Client: The target is a BRCT domain-containing protein from Bacteroidaceae, possibly just one domain of it. Its site spans helices, strands and loops, and the binder is a nanobody.

Target sequence: MRILGGKGIVITGNFSIEREEIKTFLMKIGGQIKSGITGKVDFVFAGEDCGWSKIQKINDLNQSKKANIRILNEADLNYLIKKYGI

Starting nanobody: QVQLQESGGGLVQAGGSLRLSCKASGILLIDYITTWYRQAPGKERELVALIYLAGGTRTVDSVKGRFTISRDNVQNTVYLEMNNLKPEDTAVYYCNARGIFTPGDYWGQGTQVTVSS

Structure prediction before any mutation:
């Protein structure tokens, strides 16, 4: 199932899951991994150590209508893995 | 029709408390990332707090320890509990729901919070 089909993904901050495992899962469900937060990003997976300045940058892009970025944390990622991981 | 309705605002003295509500219809907030913003007169709208899909939360440093965001999935409502209010918290507070797997970016009409010294 490709629930993230064509969606841009950024992974930032520290996670308990190995980064390559996260990437493999997200790409398996259709995500395209991006290196930076731009208007082409649809989802940011932010670890607990993600600073407020990065959240504020995402908010600025959304408010200027240059992006529609959803911010998810590791608990959300684990939920997605549990629900869509097979 | 999707509708977000904020309530719970009002006039309160400094040090007081308010609980804002954002009740949704037409969508289930459990499927959305819900955010509280505020806008003071003459200022840009600023993000105050958010609640993640799985229920984790973040708040801006200026309200950390004073404001708490929460979600009640049965009532389909997101709350902002505001304690130890200060005059600088005076603003119109808006809730926003942004879809995770469906396109949707919904805003309420806002609720006024006025904190007198």
């Amino acid at each position: 199932m490709r629930i993230l089909g064509g969606k841009g993904i950024v992974i930032t901050g520290n996670f308990s899951i190995e980064r390559e495992e996260i990437k493999t899962f997200l790409m398996k469900i259709g995500g395209q991994i991006k290196s930076g937060i731009t208007g082409k990003v649809d989802f940011v997976f932010a670890g607990e150590d993600c600073g407020w300045s990065k959240i504020q940058k995402i908010n600025d892009l959304n408010q200027s209508k240059k992006a529609n970025i959803r911010i998810l944390n590791e608990a959300d990622l684990n939920y997605l893995i549990k629900k869509y991981g097979i | 029709q999707v509708q977000l309705q904020e309530s719970g605002g009002g006039l309160v003295q400094a040090g007081g408390s308010l609980r804002l509500s954002c009740k949704a219809s037409g969508i289930l907030l459990i499927d959305y990332i819900t955010t509280w913003y505020r806008q003071a007169p003459g200022k840009e709208r600023e993000l105050v707090a958010l609640i993640y899909l799985a229920g984790g939360t973040r708040t801006v440093d200026s309200v950390k320890g004073r404001f708490t965001i929460s979600r009640d999935n049965v009532q389909n409502t997101v709350y902002l509990e505001m304690n130890n209010l200060k005059p600088e918290d005076t603003a119109v507070y808006y809730c926003n729901a942004r879809g995770i797997f469906t396109p949707g970016d919904y805003w309420g009409q806002g609720t006024q919070v006025t904190v007198s010294s």

Consultant: On the target, that site mixes nonpolar side chains such as Trp52 and Leu72 with polar ones such as Asn68, Arg70 and Asp76. Numbering is sequential along each chain, with no antibody scheme. All structures and binding changes here are computed, not measured.

Client: Judge the mutant with L53I and G99K: does predicted binding drop?

Consultant: Yes, it drops, so the starting design remains the running best. In CDR2, Leu53 rests against target Tyr79, and its backbone hydrogen-bonds to target Asp76. In CDR3, the Gly99 backbone bonds to target Arg70. The mutant cannot be placed reliably, and neither mutation can be blamed alone.

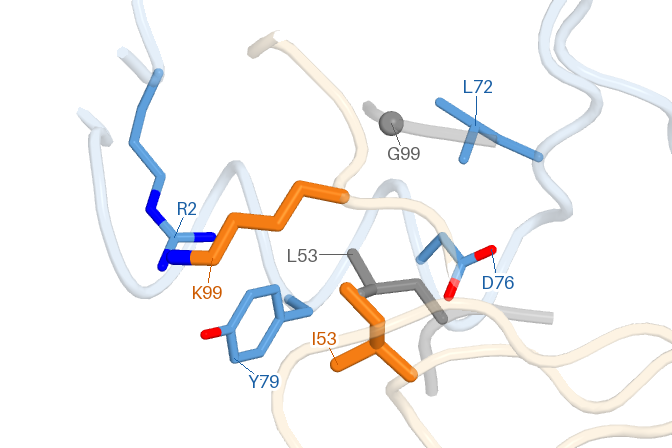
L53I and G99K near target Leu72, Asp76 and Tyr79, with old side chains gray, new ones orange and target residues blue. These views use one predicted model apiece and draw its polar contacts as dashes; the text goes by what most predictions agree on, which may be fewer bonds.

Client: In the model, does I100T with F101L tighten or loosen the complex?

Consultant: It loosens it. Binder Ile100 contacts target Phe43, while binder Phe101 meets target Ile3, Leu4 and Leu80. The new geometry is uncertain, but a polar threonine and a smaller leucine may cover this hydrophobic patch less well.

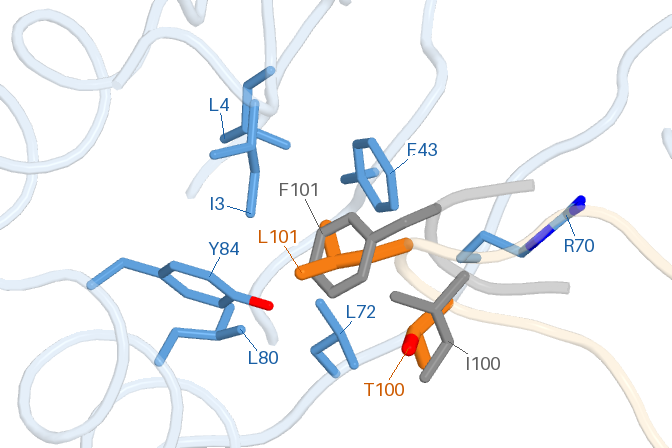
I100T and F101L near target Ile3, Leu4, Phe43 and Leu80.

Client: What's the predicted effect of G99A on binding?

Consultant: Positive, and it joins the running best. Alanine keeps the backbone bond to target Arg70, while binder Phe101 loses contact with target Leu80. The contacts don't explain the gain; perhaps alanine makes the loop less flexible.

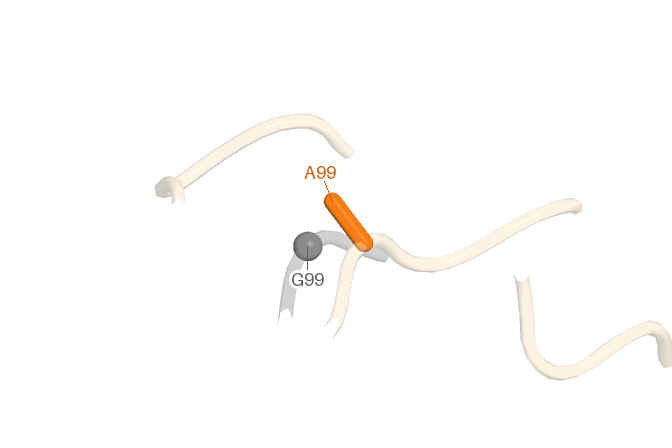
G99A, with no target residue near enough to draw.

Client: How does R58V compare with the running best in predicted affinity?

Consultant: It falls far short. Arg58 in CDR2 hydrogen-bonds to the backbone of target Cys50 and lies against target Trp52 and Ile55. No dependable structure emerges, but valine lacks arginine's reach and side-chain hydrogen-bond donors, which likely matters.

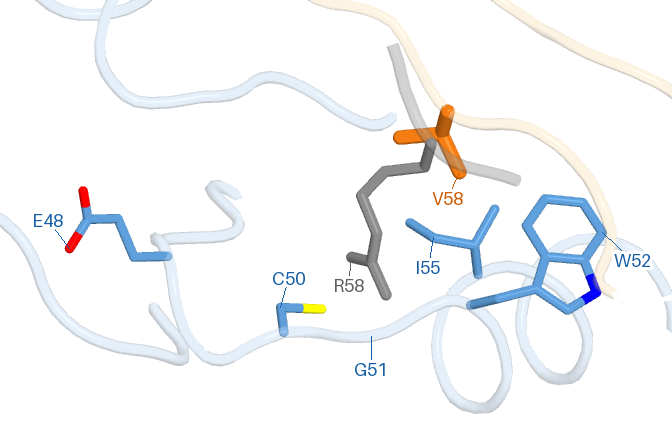
R58V beside target Cys50, Trp52 and Ile55.

Client: I need a binder at least as good as the running best. Is R98Y expected to clear that bar?

Consultant: No, it misses widely. Arg98 in CDR3 hydrogen-bonds to target Asn68 and leans on target Asn62 and Arg70. The mutant's placement is unresolved; a rigid aromatic ring may fit this polar stretch poorly.

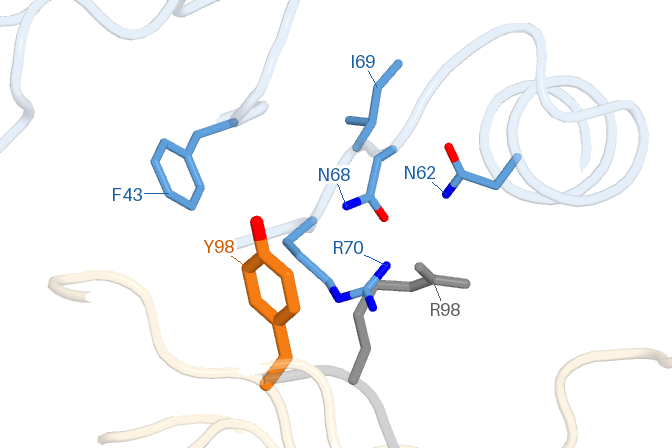
R98Y beside target Asn62, Asn68 and Arg70.

Client: Judge I33L with R58I: does modelled binding drop?

Consultant: Yes, steeply. Ile33 in CDR1 sits against target Arg70 and Leu72, and leucine changes its shape. Isoleucine at binder position 58 cannot supply arginine's bond to target Cys50. That echoes R58V, though the new contacts are uncertain and either mutation could contribute.

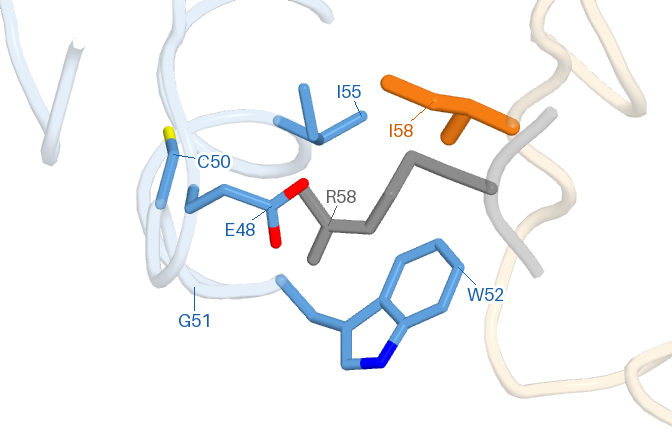
R58I near target Cys50, Trp52 and Ile55.

Client: Does R58Y with R98S tighten or loosen the computed complex?

Consultant: It loosens it greatly. The binder gives up the arginines that bond to target Cys50 and Asn68, and no trustworthy arrangement results. Losing binder Arg58 is a plausible cause, but serine's share is unknown.

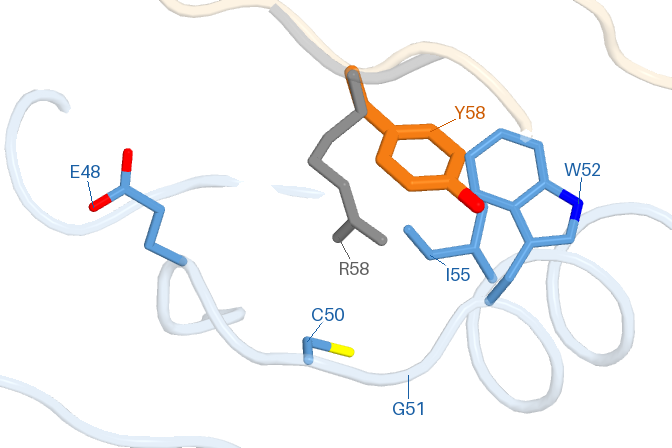
R58Y laid onto the earlier design's pose, near target Cys50 and Trp52.

Client: What's the expected effect of A54M with D105N on binding?

Consultant: Positive, strongly so, and both are carried forward. Binder Met54 keeps alanine's contacts with target Ala75 and Asp76, including the backbone bond to the latter, and also reaches target Tyr79. A long, flexible, nonpolar side chain suits an aromatic neighbour. Binder position 105 has no steady contact before or after, although it sheds a negative charge. The added packing may explain the gain, but neither mutation is isolated.

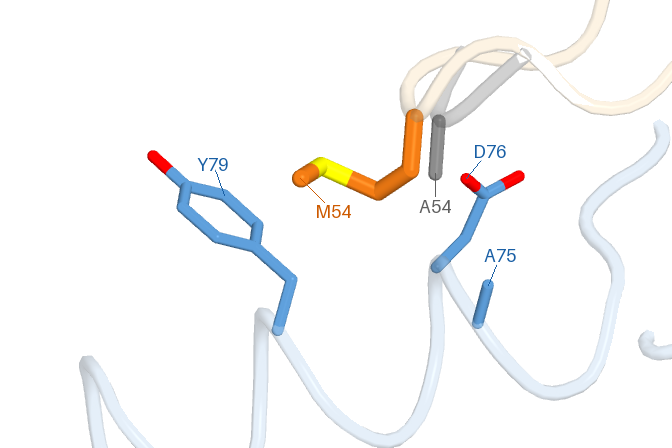
A54M beside target Ala75, Asp76 and Tyr79.

Client: How does the mutant with R98Q and A99S compare with the running best?

Consultant: It outperforms it in predicted affinity and takes its place. Binder Gln98 loses target Asn62, keeps the bond to target Asn68 and the contact with Arg70, and adds a bond to the target's Ile69 backbone. An amide both donates and accepts hydrogen bonds, which may suit this stretch. Binder Ser99 makes a backbone bond to target Arg70, which alanine only grazes in this comparison.

Elsewhere, binder Pro103 and Asn105 gain bonds to target Asn68. However, binder Leu47 and Phe101 lose target Asn59 and Leu4, respectively, and binder Glu44 nears the like-charged target Asp60. The credit cannot be divided between the mutations.

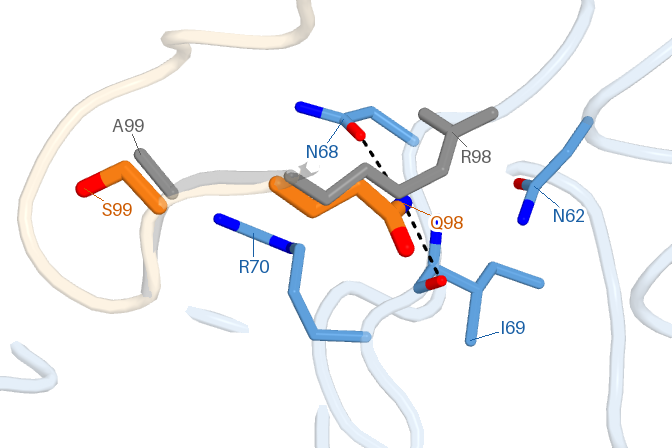
R98Q and A99S beside target Asn68, Ile69 and Arg70.

Client: Is I33T predicted to be at least as good as the running best?

Consultant: No, it falls far below. Binder Ile33 nestles against target Arg70 and Leu72. The model cannot settle where the mutant sits, but the smaller, polar threonine probably weakens that packing.

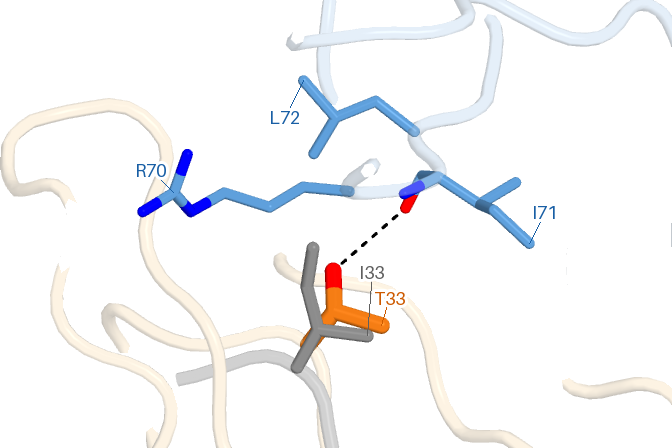
I33T beside target Arg70, Ile71 and Leu72.

Client: Judge Y52F with T102S: does computed binding drop?

Consultant: Yes, it drops. Binder Phe52 touches target Ile71, Leu72 and Asn73 just as tyrosine does, and binder Ser102 keeps threonine's backbone bond to target Arg70. A hydroxyl and a methyl are gone, but the contacts leave the loss unexplained.

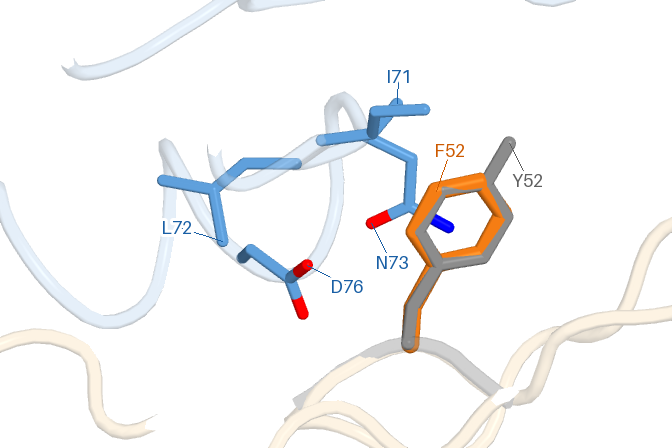
Y52F near target Ile71, Leu72, Asn73 and Asp76.

Client: In the model, does Y52R with L53V tighten or loosen the complex?

Consultant: It loosens it sharply. Binder Tyr52 covers target Ile71 through Asn73, and binder Leu53 meets target Tyr79. Trading the ring for a charge while shortening its neighbour may undo that packing, though there is no reliable structure to show it.

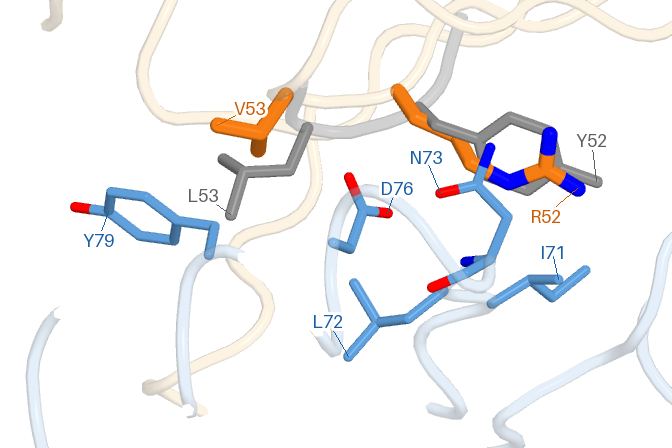
Y52R and L53V laid onto the earlier design's pose, near target Ile71, Leu72, Asn73 and Tyr79.

Client: What's the predicted effect of S99A with P103D?

Consultant: Positive, and both enter the running best. Binder Asp103 keeps proline's backbone bond to target Asn68 and adds a salt bridge to target Lys7. Binder position 99 returns to alanine with its backbone bond to target Arg70 intact, and binder Phe101 regains target Leu80. Charge pairing is a plausible reason, though the two mutations arrive together.

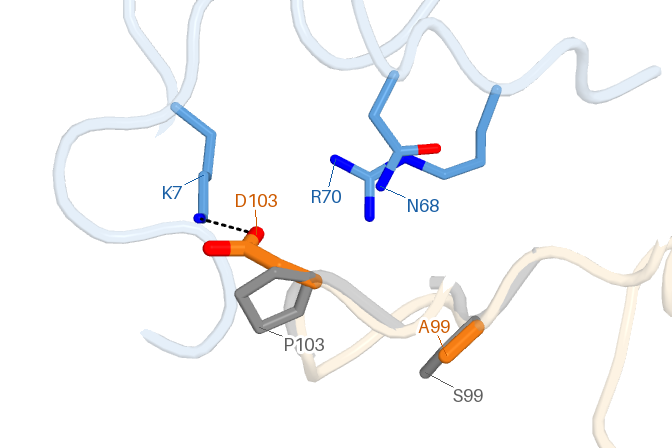
S99A and P103D beside target Lys7, Asn68 and Arg70.

Client: How does G104A compare with the running best in modelled affinity?

Consultant: It matches it closely and is not kept. Either residue merely brushes target Asn68. Binder Asp103 gains a salt bridge to target Arg70, so an extra contact need not bring an improvement.

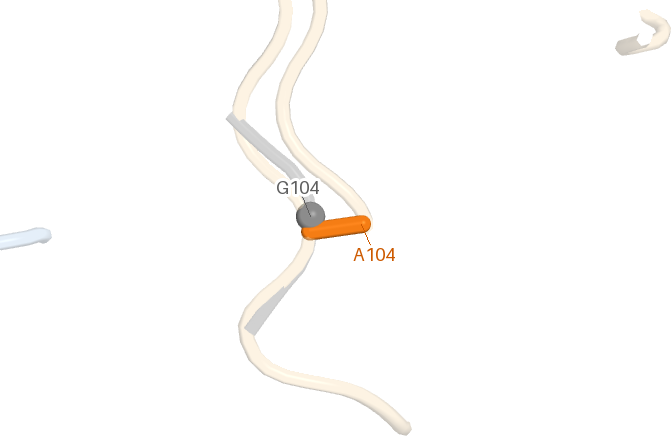
G104A, with no target residue within drawing range.

Client: With the running best as the bar, is I100V expected to reach it?

Consultant: Yes, it matches it, though isoleucine stays. The shorter valine loses contact with target Phe43 and makes a backbone bond to target Arg70. The two changes may offset each other.

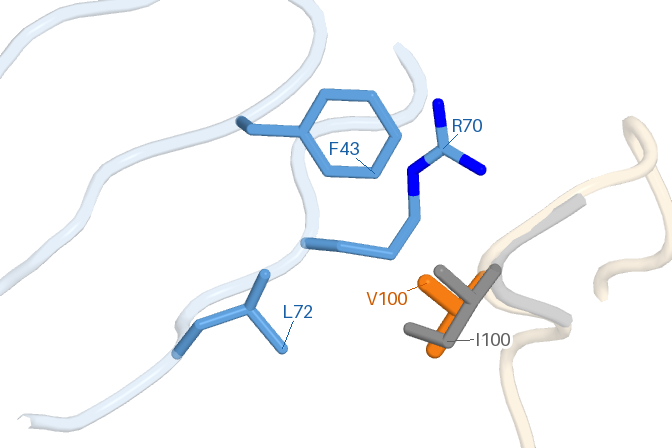
I100V near target Phe43, Arg70 and Leu72.

Client: Judge A99W with N105L: does predicted binding drop?

Consultant: Yes, by a lot. Binder Trp99 keeps the backbone bond to target Arg70, but binder Leu105 hardly meets target Asn68, where asparagine sits snugly. Framework Arg45 also loses backbone bonds to target Asn59 and Gln63. Tryptophan's bulk may shift the binder, or leucine may suit its polar neighbour poorly.

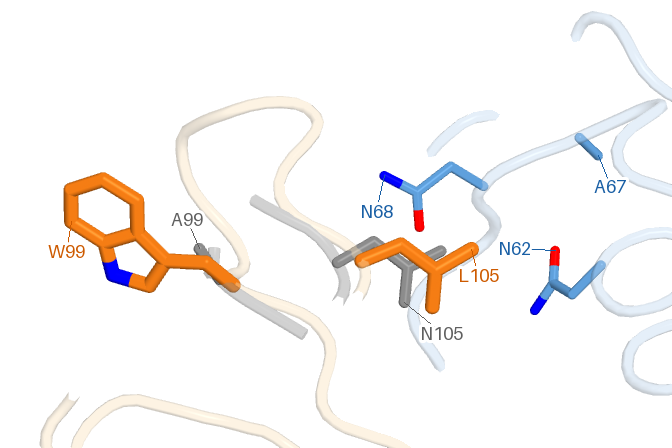
A99W and N105L near target Asn62, Ala67 and Asn68.

Client: Does L53D with R58Y tighten or loosen the modelled complex?

Consultant: It loosens it severely. Aspartate puts a negative charge where binder Leu53 meets target Tyr79 and the acidic Asp76, and tyrosine replaces the arginine that bonds to target Cys50. Both could hurt, but the mutant's contacts are too uncertain to tell.

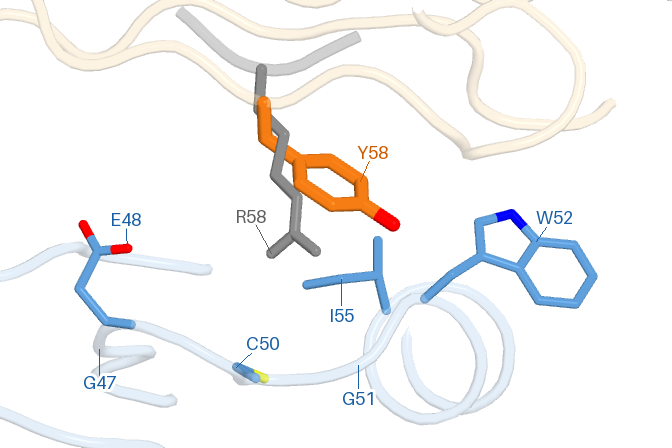
R58Y near target Glu48, Cys50 and Trp52.

Client: Which design is best overall?

Consultant: The one carrying A54M, R98Q, G99A, P103D and D105N. It is predicted to bind far better than the start, and its interface is modelled with confidence.

Final sequence: QVQLQESGGGLVQAGGSLRLSCKASGILLIDYITTWYRQAPGKERELVALIYLMGGTRTVDSVKGRFTISRDNVQNTVYLEMNNLKPEDTAVYYCNAQAIFTDGNYWGQGTQVTVSS

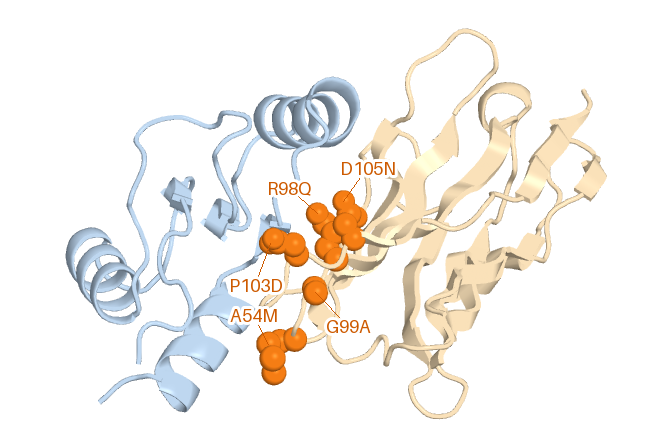
The whole final complex, with the target pale blue, the binder pale orange and side chains that differ from the start as orange spheres.

Client: What does this target want from a binder?

Consultant: The predictions favor nonpolar and aromatic packing from binder Ile33 and Tyr52 around target Leu72, from binder Leu53 and Met54 on target Tyr79, and from binder Phe101 on target Ile3 and Leu80. Binder position 100 accepts isoleucine or valine. They favor arginine at binder position 58, reaching the target's Cys50 backbone, since every mutant lacking it fares far worse.

In CDR3, they favor a small residue at 99 with its backbone on target Arg70, amides at 98 and 105 by target Asn68, and aspartate at 103 facing target Lys7. Support for those amides, the aspartate and binder Met54 comes only from paired mutations.

They argue against threonine at binder position 33 and tyrosine at 98 and, less directly, against charges at 52 or 53 and bulky side chains at 99.